# Side-chain swaps in a minibinder against HisH

The target is the HisH subunit of imidazole glycerol phosphate synthase from Synechococcus sp.: MGLNLGVIDYGMGNLHSVGKALERLGEQAVLVQGPEDLKSVDALILPGVGSFDPAIENLRATGLIPHLKDWGNNNRPLLGICLGLQLLFERSDEGSKDGLGLFQGAVERLQSHPNERIPHMGWAPLTVERNCPLLHSDDPTPWVYFVHSYAAVPLNSSVLAATAAYGNAAVTAMVWSGRIGACQFHPEKSSAAGEAMLKRWLHWLHQGAEPVH

The starting design is a 64-residue minibinder: PSEEKLQDFREIVIQMVKKYGGDLAVLEKAYQKLKAQWLTVFGQDPELERRFNQIYEEVKAENQ

Predicted starting complex, target first:
């Protein structure tokens, strides 16, 4: 039935691309620019590009931070994208401001490896660690688009939903706990795989958004 | 799909060949899965499938 999707607009996102991706899937999102815009919103997208501290500062200026923490504490549906994933953690080495703390752990700078670049930029396949509303292990292996110099290191590995190879290590690509999740890549820019993931997430929302364990 | 989407597909195949090119069986399996996903999203069009296969062969030749 009708879902009221909100996309958080705090001046640090490619909202047009996210909006277009949702429209192609038959959904229309409202912009959430302050607490009054959360009335009647059923699910949130927290997008973002750019640097950690300016993003936190902009988000604070909207007045949304305590409401997003409350949203997380009440296990309401939320999807973070790229920088939005990083804001959901407790802190980032990129900056000095506190994150939203919906996920325990920190965001750390990527390490140099032979044949890898910083930023990690380009298409890469995901390894599914746990099924979640964006992706199941029996789906075709998704190739998704990354552009980031920092990656989340969750304190509790049980929240890892997907990883990507980076040098001789794995970096966090997707996290999920209950109704709260996020991806480091850009599903709105990941062509077939990204569209499939967003479609699965929207379907899960329409089915009642059962918490994922 | 747009020319932009076809360029995305080509870039994925380039990275796939770099990653799996040392094992042709692994590469072929990965390619078939990629192609199947894209046809599911963009349509089961034989002309589109031929174009995807053409890109795959071109990229393999360029990286051999």
């Amino acid at each position: 039935m009708g879902l009221n999707l909100g996309v958080i607009d705090y001046g640090m996102g490619n909202l047009h691309s996210v909006g277009k991706a949702l429209e192609r899937l038959g959904e229309q999102a409202v912009l959430v620019q302050g607490p009054e815009d959360l009335k009647s919103v059923d699910a949130l997208i927290l997008p973002g590009v750019g640097s950690f501290d300016p993003a936190i500062e902009n988000l604070r200026a909207t007045g949304l931070i305590p409401h997003l923490k409350d949203w997380g504490n009440n296990n309401r549906p939320l999807l973070g994208i790229c920088l939005g994933l990083q804001l959901l953690f407790e802190r980032s080495d990129e900056g000095s401001k506190d994150g939203l703390g919906l996920f325990q752990g920190a965001v750390e700078r990527l390490q140099s490896h032979p044949n890898e670049r910083i930023p990690h930029m380009g298409w890469a396949p995901l390894t599914v660690e746990r099924n979640c509303p964006l992706l199941h292990s029996d789906d075709p292996t998704p190739w998704v688009y990354f552009v980031h110099s920092y990656a989340a290191v969750p304190l509790n590995s049980s929240v890892l939903a997907a990883t990507a190879a980076y040098g001789n290590a794995a970096v966090t690509a997707m996290v999920w706990s209950g109704r709260i999740g996020a991806c480091q890549f850009h599903p709105e820019k990941s062509s077939a795989a990204g569209e499939a993931m967003l479609k699965r997430w929207l379907h899960w929302l329409h089915q009642g958004a059962e918490p994922v364990h | 799909p747009s020319e932009e989407k076809l360029q995305d597909f080509r870039e994925i195949v380039i990275q796939m060949v770099k990653k799996y090119g040392g094992d042709l069986a692994v590469l072929e399996k990965a390619y078939q899965k990629l192609k199947a996903q894209w046809l599911t999203v963009f349509g089961q069009d034989p002309e589109l499938e031929r174009r995807f296969n053409q890109i795959y062969e071109e990229v393999k030749a360029e990286n051999q």

The target site combines strand residues Trp123, Pro125 and Trp143, loop residues including Pro140 and Ser191, and a helix bearing Ala192, Ala193 and Glu195. The binder's first helix lies mainly over the strands, while its second meets the loops and the target helix.

All structures and binding outcomes here are computed, and none is measured. Each design is compared with the parent, meaning the best design so far.

## Positions along both binder helices

Q: Does swapping phenylalanine 42 to asparagine improve predicted binding over the parent?

A: No, predicted binding is on a par. The binder's Phe42 rests against target Ala192, while the design with the smaller, polar Asn42 cannot be placed reliably. The contacts do not explain the tie, and the starting design remains the parent.

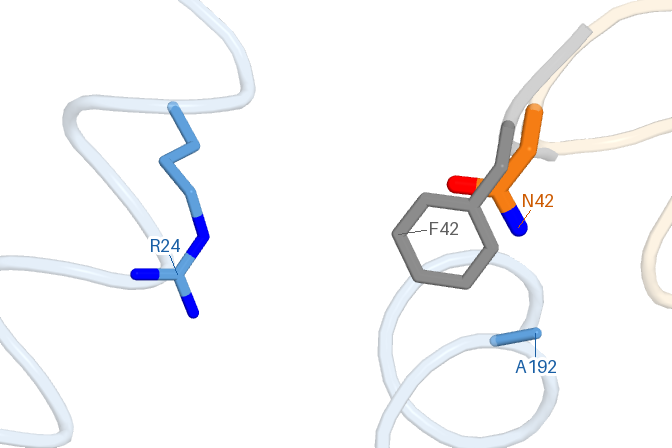
Phenylalanine 42 to asparagine, with the old side chain gray, the new one orange, and target Arg24 and Ala192 blue. Only one of the repeated predictions is pictured each time, with dashes for its possible hydrogen bonds; a bond that most other predictions lack is treated as absent in the text.

Q: Is tryptophan 38 to valine a gain, a loss or neutral for binding?

A: A predicted loss. The binder's Trp38 covers target Ser191 and Ala192, and with Val38 no clear binding position emerges. A short, branched side chain may fail to reach this patch.

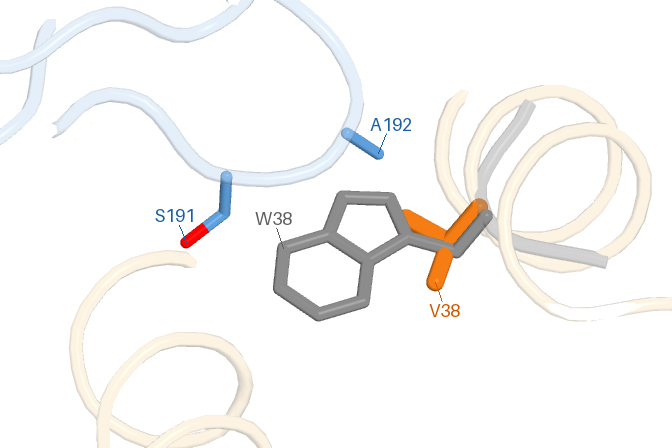
Tryptophan 38 to valine, overlaid on the parent's pose beside target Ser191 and Ala192.

Q: Is lysine 19 to leucine likely to make the binder stickier?

A: No, it is predicted to be less sticky. The binder's Lys19 lies against target Pro125. Leucine would seem a reasonable partner for that nonpolar ring, but the modelled complex is uncertain and leaves the loss unexplained.

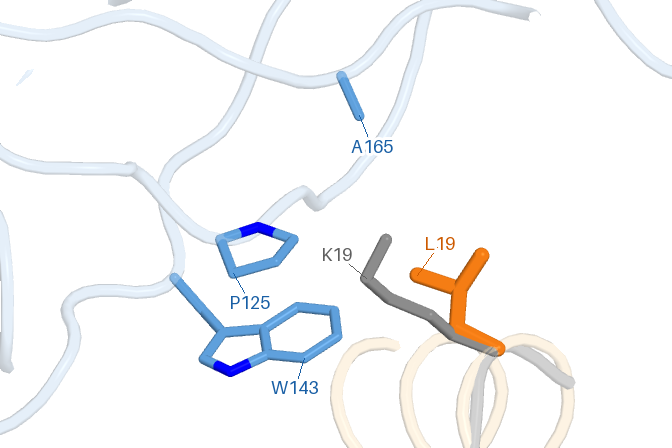
Lysine 19 to leucine, overlaid on the parent's pose near target Pro125, Trp143 and Ala165.

Q: Does isoleucine 12 to phenylalanine improve on the parent's binding?

A: No, predicted binding declines. The binder's Ile12 nestles against target Trp123 and Trp143, whereas the Phe12 design has no dependable placement. Although aromatic rings often pair well, this one may be too bulky for the space.

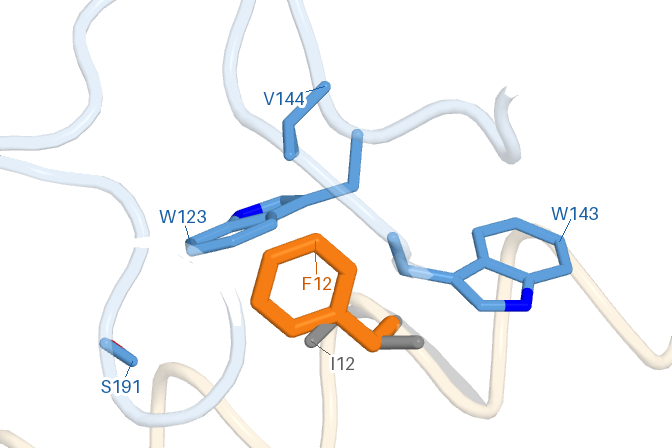
Isoleucine 12 to phenylalanine, set on the parent's pose with target Trp123, Trp143, Val144 and Ser191.

Q: Together, are lysine 5 to leucine and glutamate 11 to valine a gain, a loss or neutral?

A: A computed loss. In the parent, Lys5 grazes target Ser191 and Glu11 grazes target Trp123. With both charges replaced by nonpolar groups, the binder's position is uncertain, and neither swap can be blamed alone.

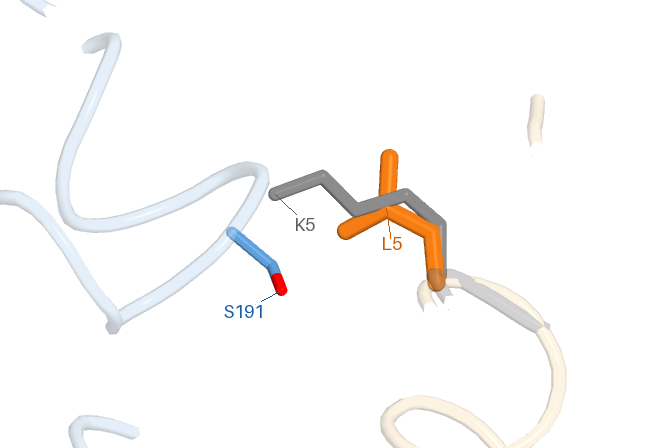
Lysine 5 to leucine, overlaid on the parent's pose beside target Ser191.

Q: Are lysine 19 to asparagine and tryptophan 38 to asparagine likely to make a stickier binder?

A: No, the pair is expected to be less sticky. The parent's Lys19 meets target Pro125, and its Trp38 meets Ser191 and Ala192. The short amides probably offer less packing surface, though there is no trustworthy structure to confirm this.

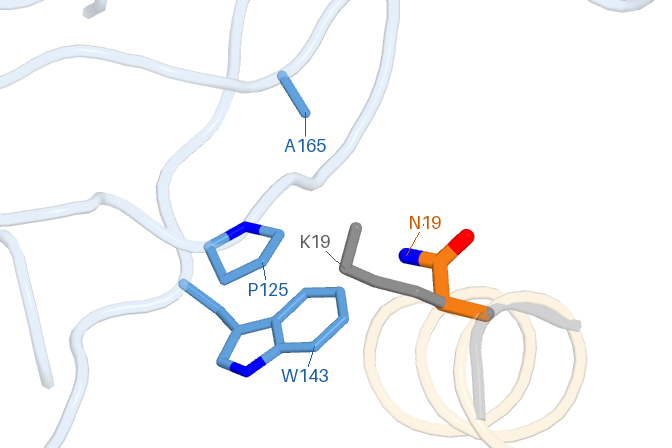
Lysine 19 to asparagine, set on the parent's pose near target Pro125, Trp143 and Ala165.

Q: Compared with the parent, does tryptophan 38 to histidine improve binding?

A: Yes, predicted binding improves greatly. Where Trp38 simply leans on target Ser191 and Ala192, His38 hydrogen-bonds to Ser191 and keeps the Ala192 contact. The binder's Asp8 gives up its own hydrogen bond to Ser191, while Lys19 gains packing against target Trp143, and Val41 against target Glu195.

A compact polar ring may seat the helix better than tryptophan does, with a mix of shape and hydrogen bonding that neither valine nor asparagine matches. This design becomes the parent.

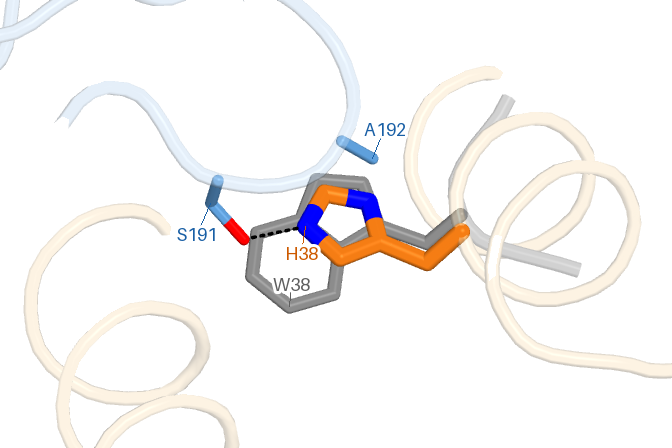
Tryptophan 38 to histidine beside target Ser191 and Ala192.

## Facing the target's helix and strands

Q: Does valine 41 to histidine count as a gain, a loss or neutral?

A: A large predicted loss. The binder's Val41 fits against target Ala192 and Glu195, and the His41 design finds no convincing fit. The larger, more polar ring may crowd the target helix.

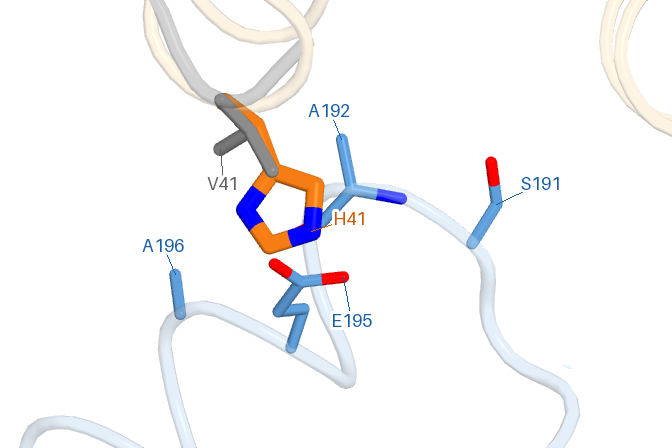
Valine 41 to histidine, overlaid on the parent's pose with target Ser191, Ala192, Glu195 and Ala196.

Q: Is aspartate 8 to lysine likely to make the binder stickier?

A: No, it is predicted to be far less sticky. The binder's Asp8 sits against target Trp123, but Lys8 keeps no consistent contact and the binder shifts. Its Lys5 moves away from the like-charged target Arg24, yet any relief appears too small to offset the disturbed fit.

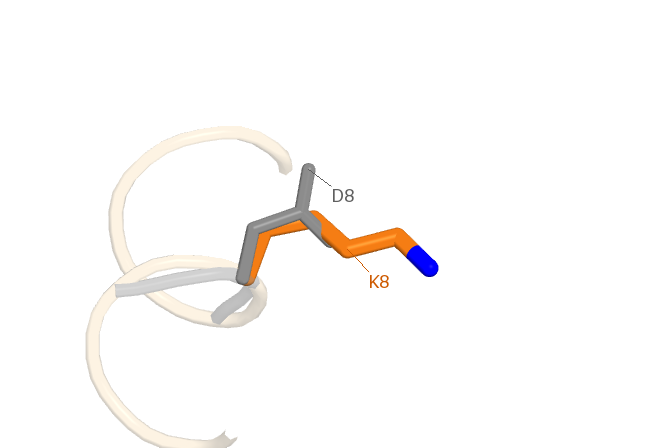
Aspartate 8 to lysine, with the parent laid onto the new pose and no target residue near enough to draw.

Q: Does valine 41 to aspartate improve binding over the parent?

A: No, modelled binding falls sharply. Val41's packing against target Ala192 and Glu195 gives way to an uncertain arrangement. Aspartate is similar in size, so the likely trouble is a partly buried negative charge beside Glu195.

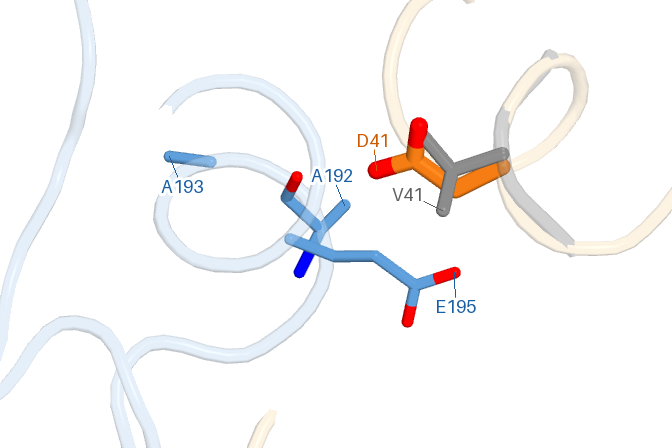
Valine 41 to aspartate, set on the parent's pose beside target Ala192, Ala193 and Glu195.

Q: Is lysine 19 to valine a gain, a loss or neutral?

A: A large computed loss. In this parent, Lys19 spans target Pro125 and Trp143. The Val19 design cannot be positioned with confidence, and its side chain may be too short to bridge them.

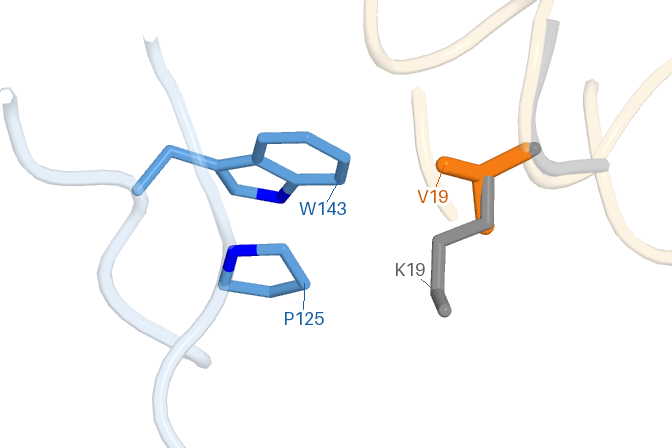
Lysine 19 to valine, overlaid on the parent's pose near target Pro125 and Trp143.

Q: Would phenylalanine 42 to arginine make the binder stickier?

A: No, it is expected to be much less sticky. The parent's Phe42 covers target Ser191 and Ala192, while Arg42 leaves the complex poorly defined. Since neutral asparagine is tolerated in the starting design, arginine's charge or length may matter more than the missing ring, although the parents differ.

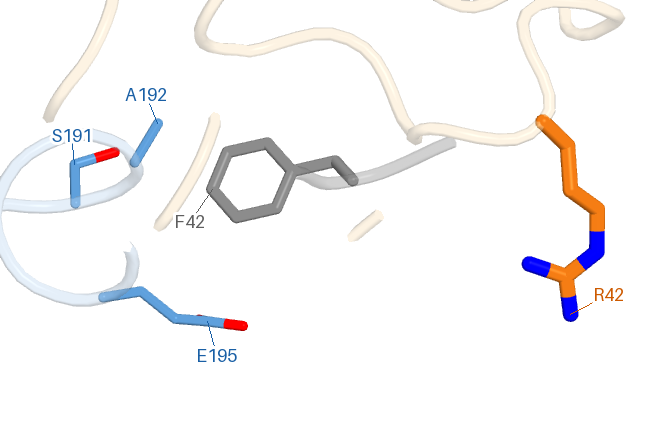
Phenylalanine 42 to arginine, set on the parent's pose with target Ser191, Ala192 and Glu195.

Q: Do isoleucine 12 to threonine and valine 41 to methionine together improve binding?

A: No, predicted binding declines steeply. The parent's Ile12 contacts target Trp123 and Trp143, and its Val41 contacts Ala192 and Glu195; the new contacts are uncertain. Threonine offers less nonpolar surface and methionine needs more room, so either or both could be responsible.

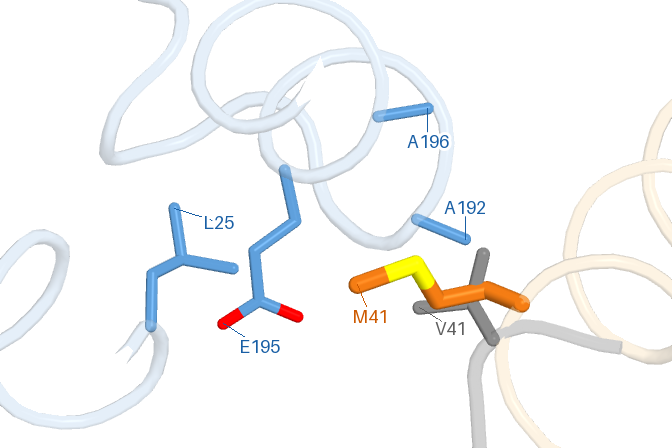
Valine 41 to methionine near target Leu25, Ala192, Glu195 and Ala196.

Q: How does leucine 34 to valine rate: gain, loss or neutral?

A: A large predicted loss. Both Leu34 and Val34 only brush target Trp143, so the contacts do not explain it. Valine is less suited to helices and may unsettle the binder's own fold.

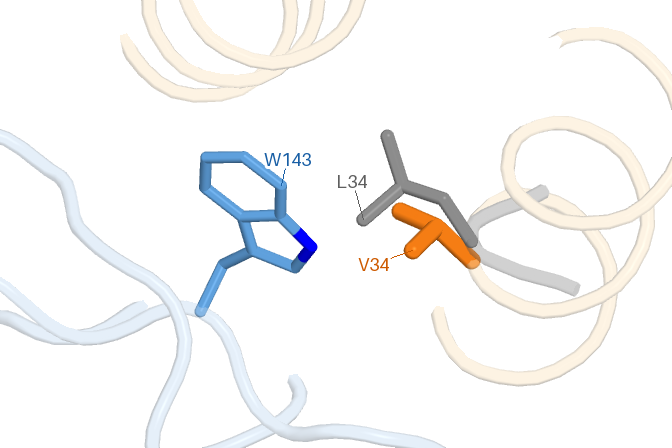
Leucine 34 to valine beside target Trp143.

Q: Are glutamine 15 to leucine and valine 41 to tryptophan likely to make a stickier binder?

A: No, the design is modelled as far less sticky. The parent's Gln15 skims target Trp123 and Trp143, and its Val41 sits against Ala192 and Glu195. No reliable complex emerges after the swaps. Crowding by tryptophan would fit the other results at position 41, but its effect is not isolated.

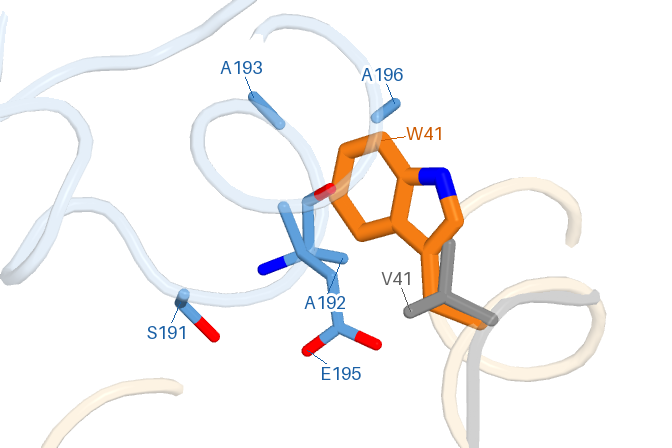
Valine 41 to tryptophan, overlaid on the parent's pose with target Ser191, Ala192, Ala193, Glu195 and Ala196.

## Around the rim of the interface

Q: Does lysine 33 to glutamine improve binding over the parent?

A: Yes, predicted binding improves. The binder's Lys33 has no regular partner on the target, whereas Gln33 lightly touches target Thr141. A neutral amide may suit this loop better, though so faint a contact is only a partial explanation. The new parent carries Gln33 and His38.

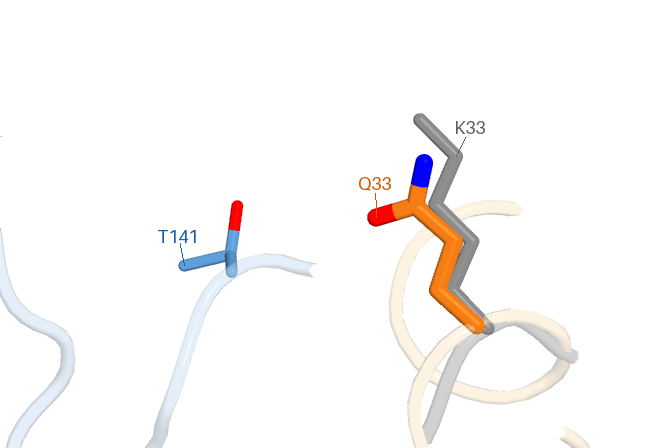
Lysine 33 to glutamine beside target Thr141.

Q: Together, are lysine 5 to leucine and lysine 19 to leucine a gain, a loss or neutral?

A: A predicted gain, and both swaps are kept. The parent's Lys5 lies near the positive target Arg24; Leu5 removes that pairing of like charges and brushes target Ser191. Lys19 rests only on target Pro125 in this parent, while Leu19 also reaches Trp143. The binder's Phe42 picks up contact with Ser191.

Less repulsion and fuller nonpolar packing are both plausible causes, and neither swap earns the credit alone. Leu19 by itself and Leu5 paired with Val11 each fare worse in the starting design, so the surrounding sequence appears to matter.

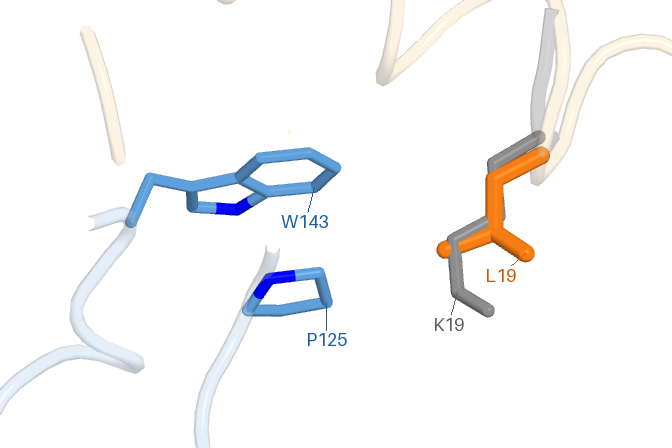
Lysine 19 to leucine beside target Pro125 and Trp143.

## The interface as a whole

The best design overall carries Leu5, Leu19, Gln33 and His38, and is predicted to bind far better than the start: PSEELLQDFREIVIQMVKLYGGDLAVLEKAYQQLKAQHLTVFGQDPELERRFNQIYEEVKAENQ

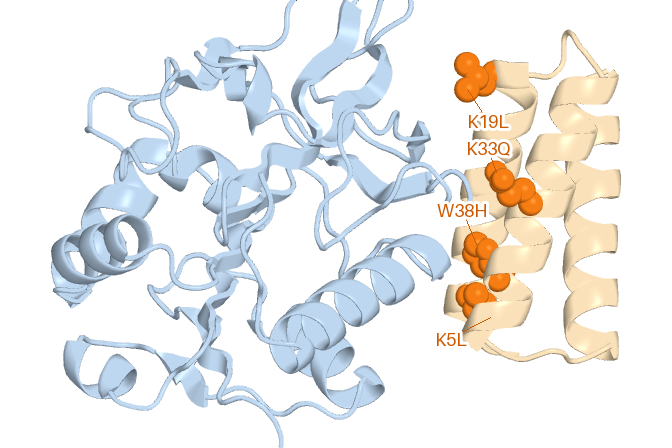
The whole final complex, with the target pale blue, the binder pale orange and side chains that differ from the start as orange spheres.

In this confidently modelled complex, the binder's first helix covers the target's strands. Ile12 lies against both Trp123 and Trp143, Met16 and Tyr20 meet Trp143, and Leu19 bridges Pro125 and Trp143. Asp8 rests on Trp123, and Glu11 hydrogen-bonds to it. Along this binder helix, the predictions favor a medium-sized aliphatic residue at 12, aspartate over lysine at 8, and more reach than valine at 19, where leucine does well alongside an uncharged residue at 5.

On the second helix, they favor a compact hydrogen-bonding ring at 38 for target Ser191, and a small nonpolar residue at 41 against Ala192 and Glu195. A neutral amide suits 33, which in the final complex meets target Pro140 and hydrogen-bonds to the backbone and side chain of Thr141. The binder's Gln37 lies across target Pro140, Ala192 and Ala193, and its Phe42 covers Ser191 and Ala192.

The predictions argue against extra bulk at binder positions 12 and 41, negative charge at 41, positive charge at 8 or 42, and valine at 19 or 38. They also favor keeping Leu34, even though it makes little contact with the target.